User: The target is a DUF3622 domain-containing protein from Pseudomonadota: MSKTKKFSTQVLEDNGSWKAEIHRKVTAKTTTVSKAQDGFSTEQEAQDWAEAELQLFMKQLNERNKQRNQQRA

The starting design is an antibody Fv: VH: QVQLVQSGAEVKKPGASVKVSCKASGYTFTDSYMHWVRQAPGQGLEWMGYIIPKSGFASYHQNFKDRVTMTRDTSISTAYMELSRLRSDDTAVYYCARKPIGSAAGGTLDIWGQGTTVTVSS VL: DIVMSQSPSSLSASVGDRVTITCKSSQSLFYSDGDLNALAWYQQKPGKSPKLLIYWADKLESGVPDRFSGSGSGTDFTLTISSLQPEDFATYYCQQFSDLPTFGQGTKLEIK

Predicted complex (target, then binder):
């Protein structure tokens, strides 16, 4: 099961435009903002950006985890 | 074959504008970002900004924000970069480069256009 | 902007030599989840566009000879060519993609 809650996305309205953030859980109680982009005209643009950026990180995490498991076999 | 083909060389005078095109083929144009990077003669690579072809959203480096516009036409899989109020130090090779979303190389610029030389001289 | 500094600015080496090029970033590029670093290496031959060599600091792009390798973590990164070939004459750039992309100033490799 490679889906993790380690990374999440948040989309916020900010002063008439939209902002997207990629959040990374550091501890059970703390989260940091890993990436952000502002200036979107619509919520959907911000959500699309966040999903694309998260996909980039998750793809690489999955590939690295798969390689490590194969090397340990 | 994934390929980015750019428009031909341009010679411009100071104060003019230039619009460079970048036609994508061999992949789904809307499944990636398109970045623009320039290189002045004998110099390194300078990132200018990107466009998201799916939505048309563009984000620009602060050094170009006042003078650059990035657009696209999804019906012909083509991205455009227009730089206005040209000056002699805008003389450079301008590259488009793909940032794929769903590949292992995601986050990087995996395919580059051949470059478009823009010369600004009086 | 995250500043990328390469060293050396240029070097000359002979065919068969082991060559290393370093790249330092002004901020950490490290993501502890999966031990990932948001760094890429590009090769640019004279008159040509850049070509991706290494992504995520240590992953070899498809079609790139295995004499090329990347290593490092955090702020310090190295590109290694284990046995230099005549076709490796080029300028090499590192690039971070943790934030707005920035490139190192380049390292010109000349082969004697």
């Amino acid at each position: 099961m490679s889906k993790t809650k380690k990374f999440s996305t948040q989309v916020l309205e900010d002063n008439g435009s939209w902002k997207a953030e990629i959040h990374r859980k550091v501890t059970a109680k703390t989260t940091t903002v890993s990436k952000a982009q502002d200036g979107f005209s619509t919520e959907q643009e911000a959500q699309d950006w966040a999903e694309a950026e998260l996909q980039l990180f998750m793809k690489q995490l999955n590939e690295r985890n798969k390689q490590r498991n194969q090397q340990r076999a | 074959q994934v390929q980015l083909v750019q428009s031909g060389a341009e010679v411009k005078k100071p104060g003019a504008s230039v619009k460079v095109s970048c036609k994508a083929s061999g992949y789904t144009f809307t499944d990636s970002y398109m970045h623009w990077v320039r290189q002045a003669p004998g110099q390194g690579l300078e990132w200018m900004g990107y466009i998201i072809p799916k939505s048309g959203f563009a984000s620009y480096h602060q050094n170009f924000k006042d003078r650059v516009t990035m657009t696209r036409d999804t019906s012909i899989s083509t991205a455009y970069m227009e730089l206005s109020r040209l000056r002699s130090d805008d003389t450079a090779v301008y590259y488009c480069a793909r940032k794929p979303i769903g590949s292992a190389a995601g986050g990087t610029l995996d395919i580059w256009g051949q470059g478009t030389t823009v010369t600004v001289s009086s | 902007d995250i500043v990328m500094s390469q060293s050396p600015s240029s070097l000359s080496a002979s065919v068969g030599d082991r060559v290393t090029i370093t790249c330092k970033s002004s901020q950490s590029l490290f993501y502890s989840d999966g031990d990932l670093n948001a760094l890429a290496w590009y090769q640019q031959k004279p008159g040509k566009s850049p070509k991706l060599l290494i992504y995520w600091a240590d992953k070899l792009e498809s079609g790139v000879p295995d004499r090329f390798s990347g290593s490092g973590s955090g702020t310090d990164f190295t590109l290694t060519i284990s046995s230099l070939q005549p076709e490796d004459f080029a300028t090499y750039y590192c690039q971070q993609f943790s934030d707005l992309p920035t490139f190192g100033q380049g390292t010109k490799l000349e082969i004697k």

How does it sit on the target?

Model: The heavy chain (HC) covers a helix around target Trp49 and Glu53, plus the strand from Gln37 to Phe40. The light chain (LC) meets target Phe57 and Gln60, and its aspartates form salt bridges to Lys6, Arg24, Arg64 and Arg68. Numbering is sequential along each chain, and residues without an HC or LC label are the target's. All structures and outcomes here are computed predictions, unconfirmed by experiment.

User: What do HC Y50W and LC G34L do in the first trial?

Model: HC Tyr50 hydrogen-bonds to Gln37 and Trp49, and the LC Gly34 backbone to Arg64 and Arg68. The modelled interface improves greatly, making this the template, the design that further substitutions build on. HC Trp50 rests against Gln37 and Trp49, while LC Leu34 meets Phe57, Gln60 and Leu61. Added hydrophobic burial probably helps, though neither substitution can be credited alone.

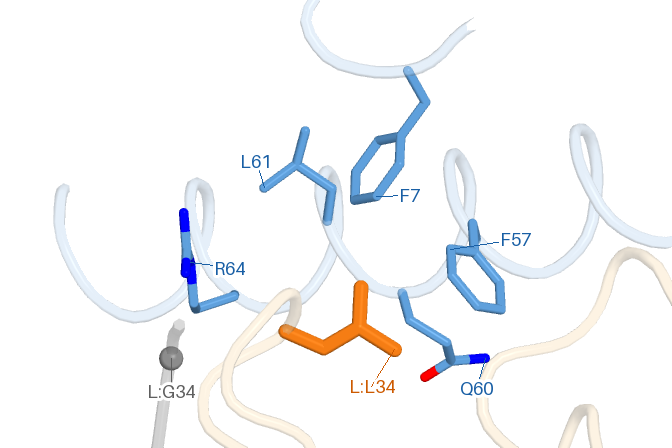
LC G34L near target Phe57, Gln60 and Leu61, with the old residue overlaid in gray, the new in orange and target residues in blue. These views use one predicted model apiece and draw its polar contacts as dashes; a bond that most other predictions lack is treated as absent in the text.

User: What about HC A104Y?

Model: HC Ala104 touches Glu63, and its backbone hydrogen-bonds to Gln60. Tyrosine scores far below the template. No reliable pose emerges, perhaps because the ring is too bulky so near the helix.

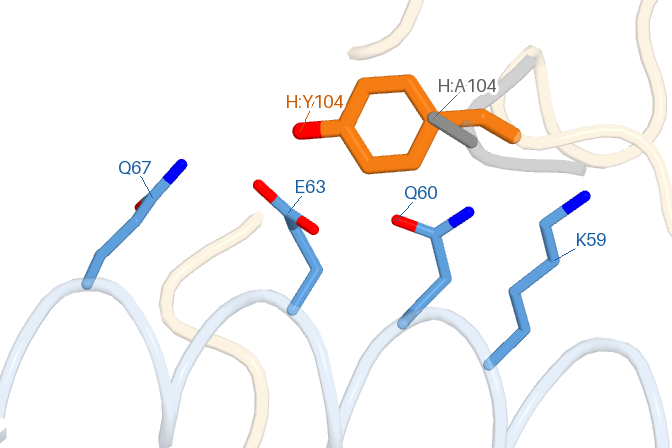
HC A104Y beside target Gln60 and Glu63.

User: And HC K54E with HC S55K?

Model: HC Lys54 forms a salt bridge with Glu51, and HC Ser55 lies against Asp48. The pair is predicted to destabilize the complex severely, leaving its geometry uncertain. This acidic stretch may repel the glutamate, but the new lysine could also contribute.

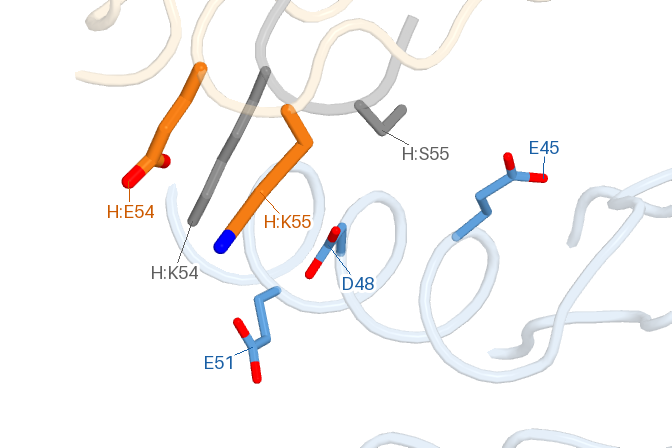
HC K54E and S55K with target Glu45, Asp48 and Glu51.

User: How do HC W50Y and LC D33Y fare?

Model: HC Trp50 contacts Gln37 and Trp49, while LC Asp33 touches Phe7, pairs with Arg24 and hydrogen-bonds to Ser34. Predicted affinity is much lower, with no dependable pose. Losing the charge pair, the larger ring or both could be responsible.

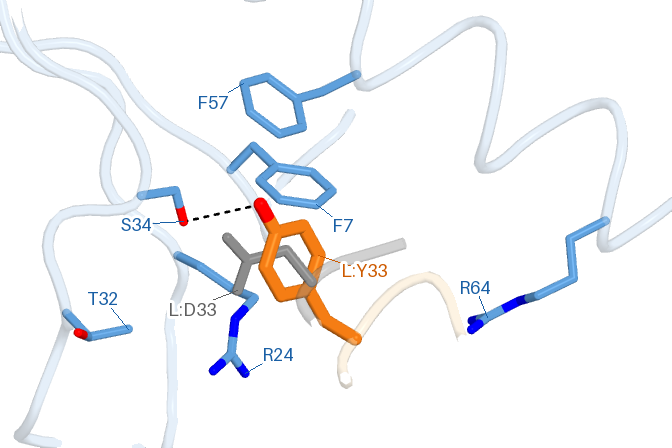
LC D33Y among target Phe7, Arg24 and Ser34.

User: What happens with HC Y33I?

Model: HC Tyr33 lies against Trp49 and Ala52 and hydrogen-bonds to Trp49 and Glu53. The modelled interface deteriorates sharply, and the binder cannot be placed with confidence. Isoleucine has neither ring nor hydroxyl, and both plausibly matter.

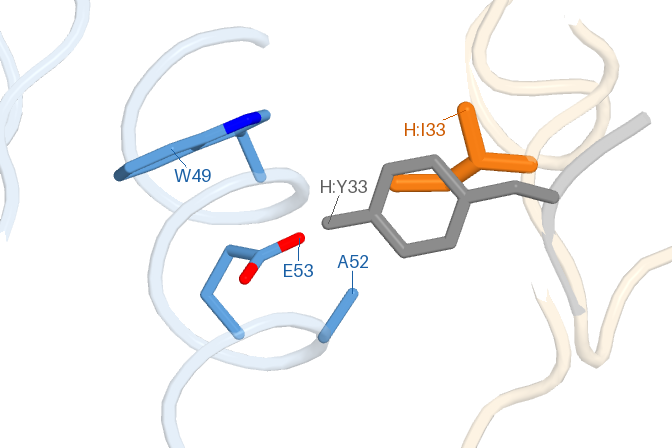
HC Y33I with target Trp49, Ala52 and Glu53.

User: And HC I52V?

Model: HC Ile52 leans on Trp49. Valine scores far below the template and yields no trustworthy pose. The shorter side chain may fail to reach the target's indole ring.

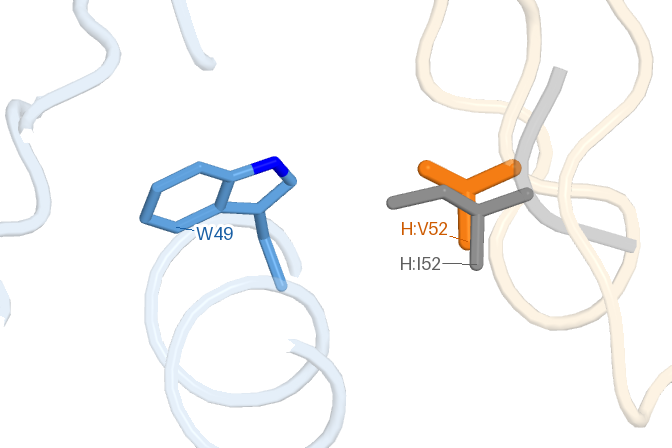
HC I52V next to target Trp49.

User: What does HC S103A do?

Model: HC Ser103 hydrogen-bonds to Gln60 through its backbone. Predicted affinity is lower with alanine, which only grazes Lys59 and Gln60. Since the lost bond belongs to the backbone, serine may act indirectly by shaping the loop.

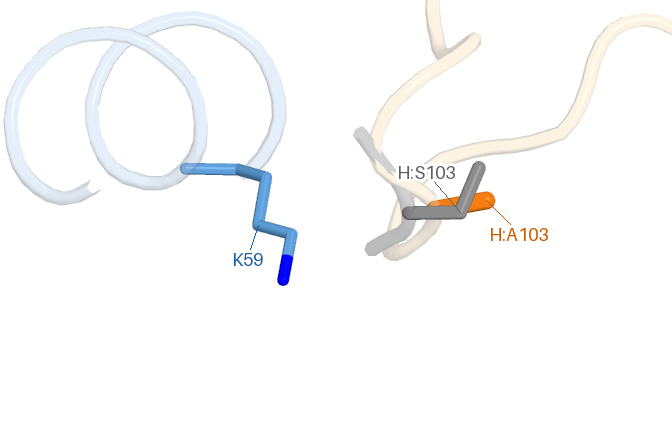
HC S103A near target Lys59.

User: How about HC S55H with HC S103I?

Model: HC Ser55 touches Asp48, and HC Ser103 has that backbone bond to Gln60. Together the substitutions are predicted to destabilize the complex greatly. The pose is unresolved, so crowding at either site is only a possible explanation.

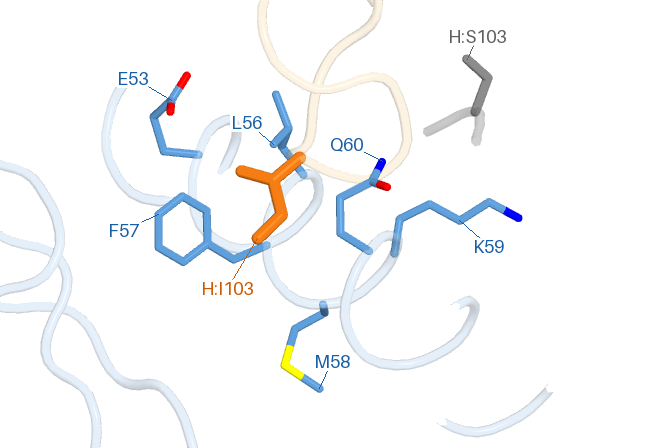
HC S103I overlaid on the template's pose, near target Leu56, Lys59 and Gln60.

User: What comes of LC Y31D?

Model: LC Tyr31 sits against Phe57. This variant scores above the template and replaces it. LC Asp31 hardly reaches Phe57, but LC Asp33 now contacts that ring. HC Lys54 gains a salt bridge to Asp48, and HC Lys99 is no longer close to the like-charged Lys35, although hydrogen bonds to Trp49 and Ser34 disappear. The benefit may come from these wider shifts, as the new residue's own contacts do not explain it.

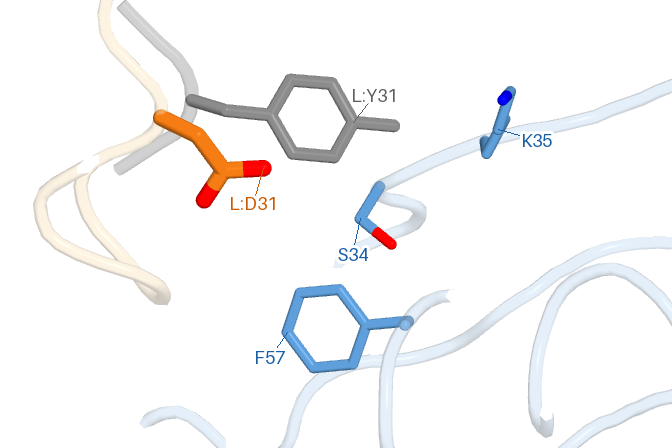
LC Y31D with target Ser34, Lys35 and Phe57.

User: And HC S55H with HC F57I?

Model: HC Ser55 contacts Glu45 and Asp48, while HC Phe57 covers Gln37, Gly39, Phe40 and Glu45. Predicted affinity is far lower, and no convincing pose appears. A flat ring probably suits the strand around Gly39 better than a branched chain, but the histidine could equally be at fault.

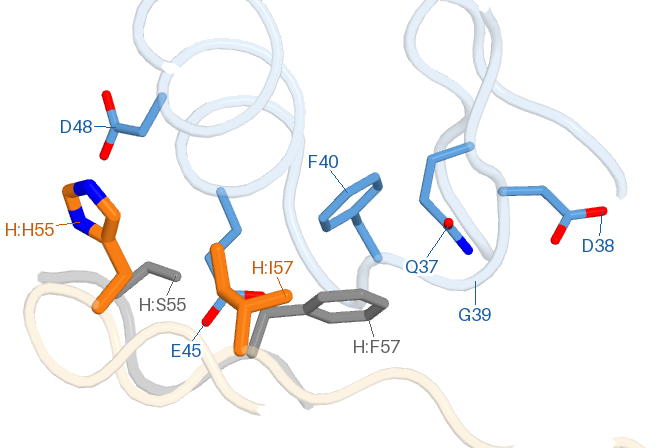
HC F57I and S55H near target Gly39, Phe40, Glu45 and Asp48.

User: What does the HC A105H trial show?

Model: HC Ala105 only brushes Gln60. The modelled interface deteriorates. Histidine adds no closer contact, and although LC Leu36 now meets Gln60, HC Ser103 and HC Ala104 lose their backbone bonds to it. The larger residue seems to displace the loop.

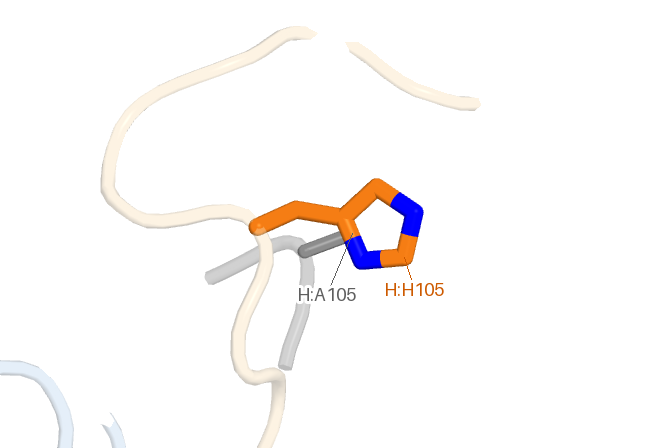
HC A105H, with no target residue near enough to be drawn.

User: What about HC G102N with HC A104S?

Model: HC Gly102 skims Lys59, while HC Ala104 touches Glu63 and bonds to Gln60 through its backbone. The pair is predicted to stabilize the complex, and both enter the template. HC Ser104 keeps the backbone bond and adds a hydrogen bond to Glu63, whereas HC Asn102 remains at the fringe of Lys59. The new hydroxyl is a plausible cause, though no variant isolates it.

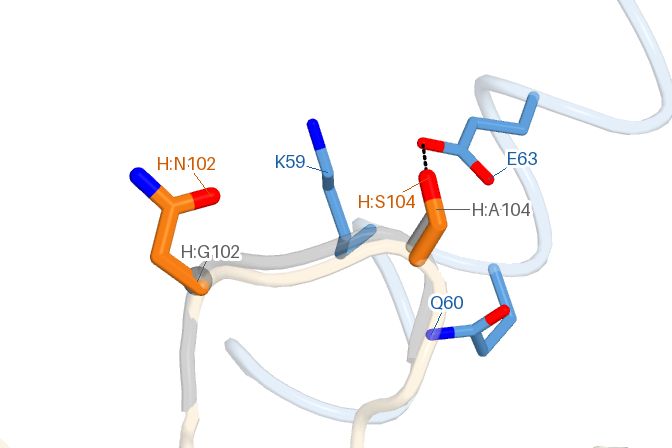
HC A104S and G102N with target Lys59, Gln60 and Glu63.

User: And HC I52L?

Model: HC Ile52 still rests on Trp49. Predicted affinity is higher with leucine, which is carried forward. HC Leu52 touches Asp48 and Ala52 as well as Trp49. Branching farther from the backbone apparently fills this space better, outweighing the lost salt bridge between HC Lys54 and Asp48. A need for reach would also fit the valine result.

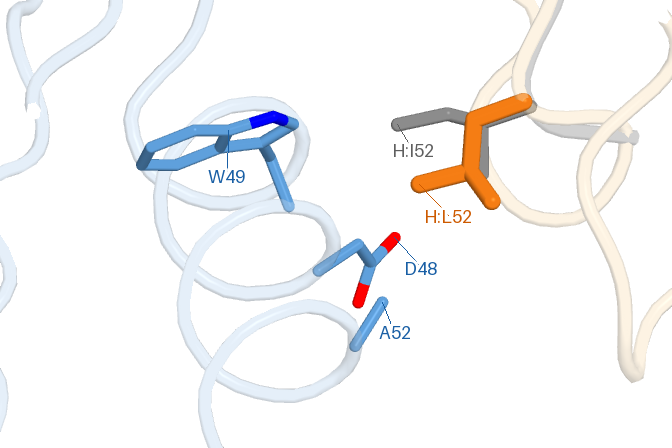
HC I52L beside target Asp48, Trp49 and Ala52.

User: How does HC Y33M fare?

Model: In this template, HC Tyr33 contacts Trp49 and Ala52 and hydrogen-bonds to Glu53. Methionine scores below it, retaining only a faint contact with Glu53. As with isoleucine, hydrophobicity alone appears insufficient here.

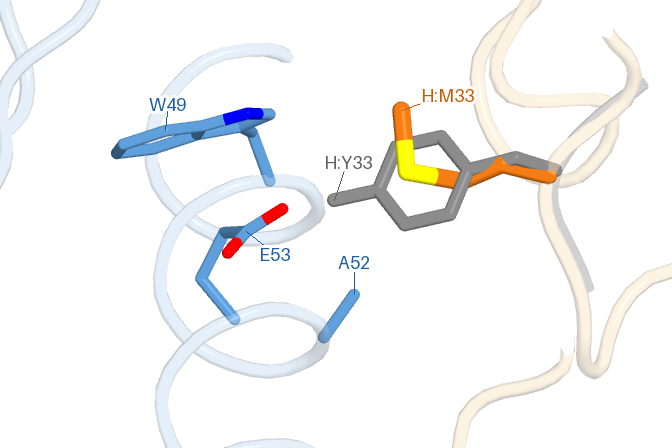
HC Y33M near target Trp49, Ala52 and Glu53.

User: And HC Y33H with HC W50Y?

Model: HC Tyr33 has those same contacts, and HC Trp50 lies against Trp49. The modelled interface deteriorates greatly. HC His33 scarcely reaches Glu53, while HC Tyr50 hydrogen-bonds to Gln37 and Trp49, and neighbouring HC residues lose contacts with Glu45 and Asp48. The new polar bonds probably cannot repay the lost packing, though each substitution's share is unknown.

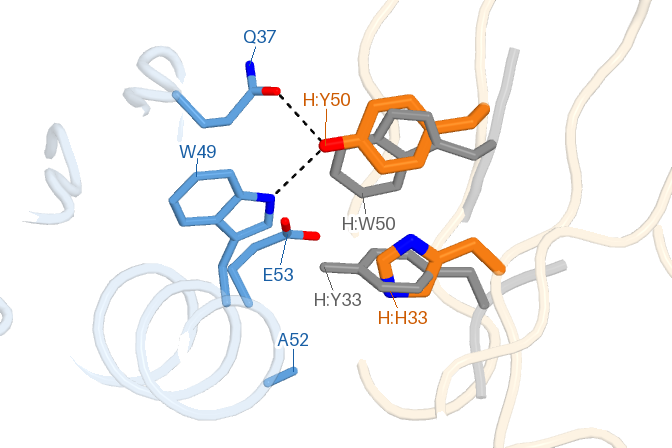
HC Y33H and W50Y with target Gln37, Trp49, Ala52 and Glu53.

User: Which design is best overall?

Model: The template carrying HC Y50W, I52L, G102N and A104S with LC Y31D and G34L. It scores far above the start, and its interface is confidently predicted.

Its sequence is: VH: QVQLVQSGAEVKKPGASVKVSCKASGYTFTDSYMHWVRQAPGQGLEWMGWILPKSGFASYHQNFKDRVTMTRDTSISTAYMELSRLRSDDTAVYYCARKPINSSAGGTLDIWGQGTTVTVSS VL: DIVMSQSPSSLSASVGDRVTITCKSSQSLFDSDLDLNALAWYQQKPGKSPKLLIYWADKLESGVPDRFSGSGSGTDFTLTISSLQPEDFATYYCQQFSDLPTFGQGTKLEIK

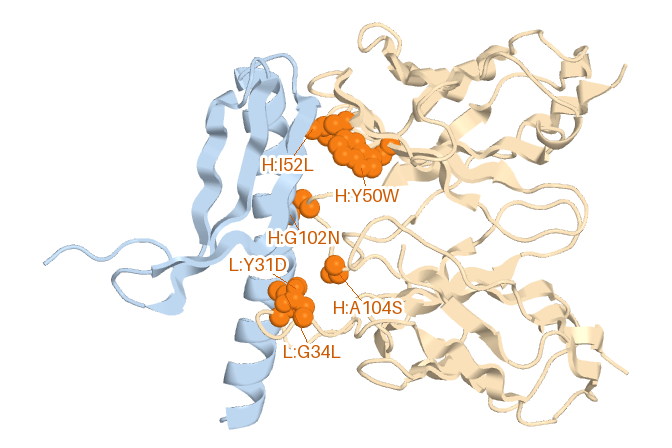
The final complex, with the target pale blue, the binder pale orange and side chains that differ from the start as orange spheres.

User: What does this target want from a binder?

Model: The predictions favor aromatic and hydrophobic cover around target Trp49 and Ala52, supplied by HC Trp50, HC Leu52 and HC Tyr33, which also hydrogen-bonds to Glu53. HC Phe57 lays a ring on the strand, HC Ile101 meets Leu56, and LC Leu34 covers Phe57 and Leu61.

Around this core they favor small polar residues: HC Ser55 beside Glu45 and Asp48, and HC Ser103 and HC Ser104 with backbones bonded to Gln60, the latter also reaching Glu63. Acidic LC Asp33 and LC Asp35 complement Arg24 and Arg68.

They disfavor replacing HC Tyr33 or HC Ser103, shortening HC position 52, and adding bulk at HC 104 or 105. Evidence from paired substitutions also cautions against enlarging HC Ser55, reversing the charge of HC Lys54, or giving up HC Trp50, HC Phe57 or LC Asp33.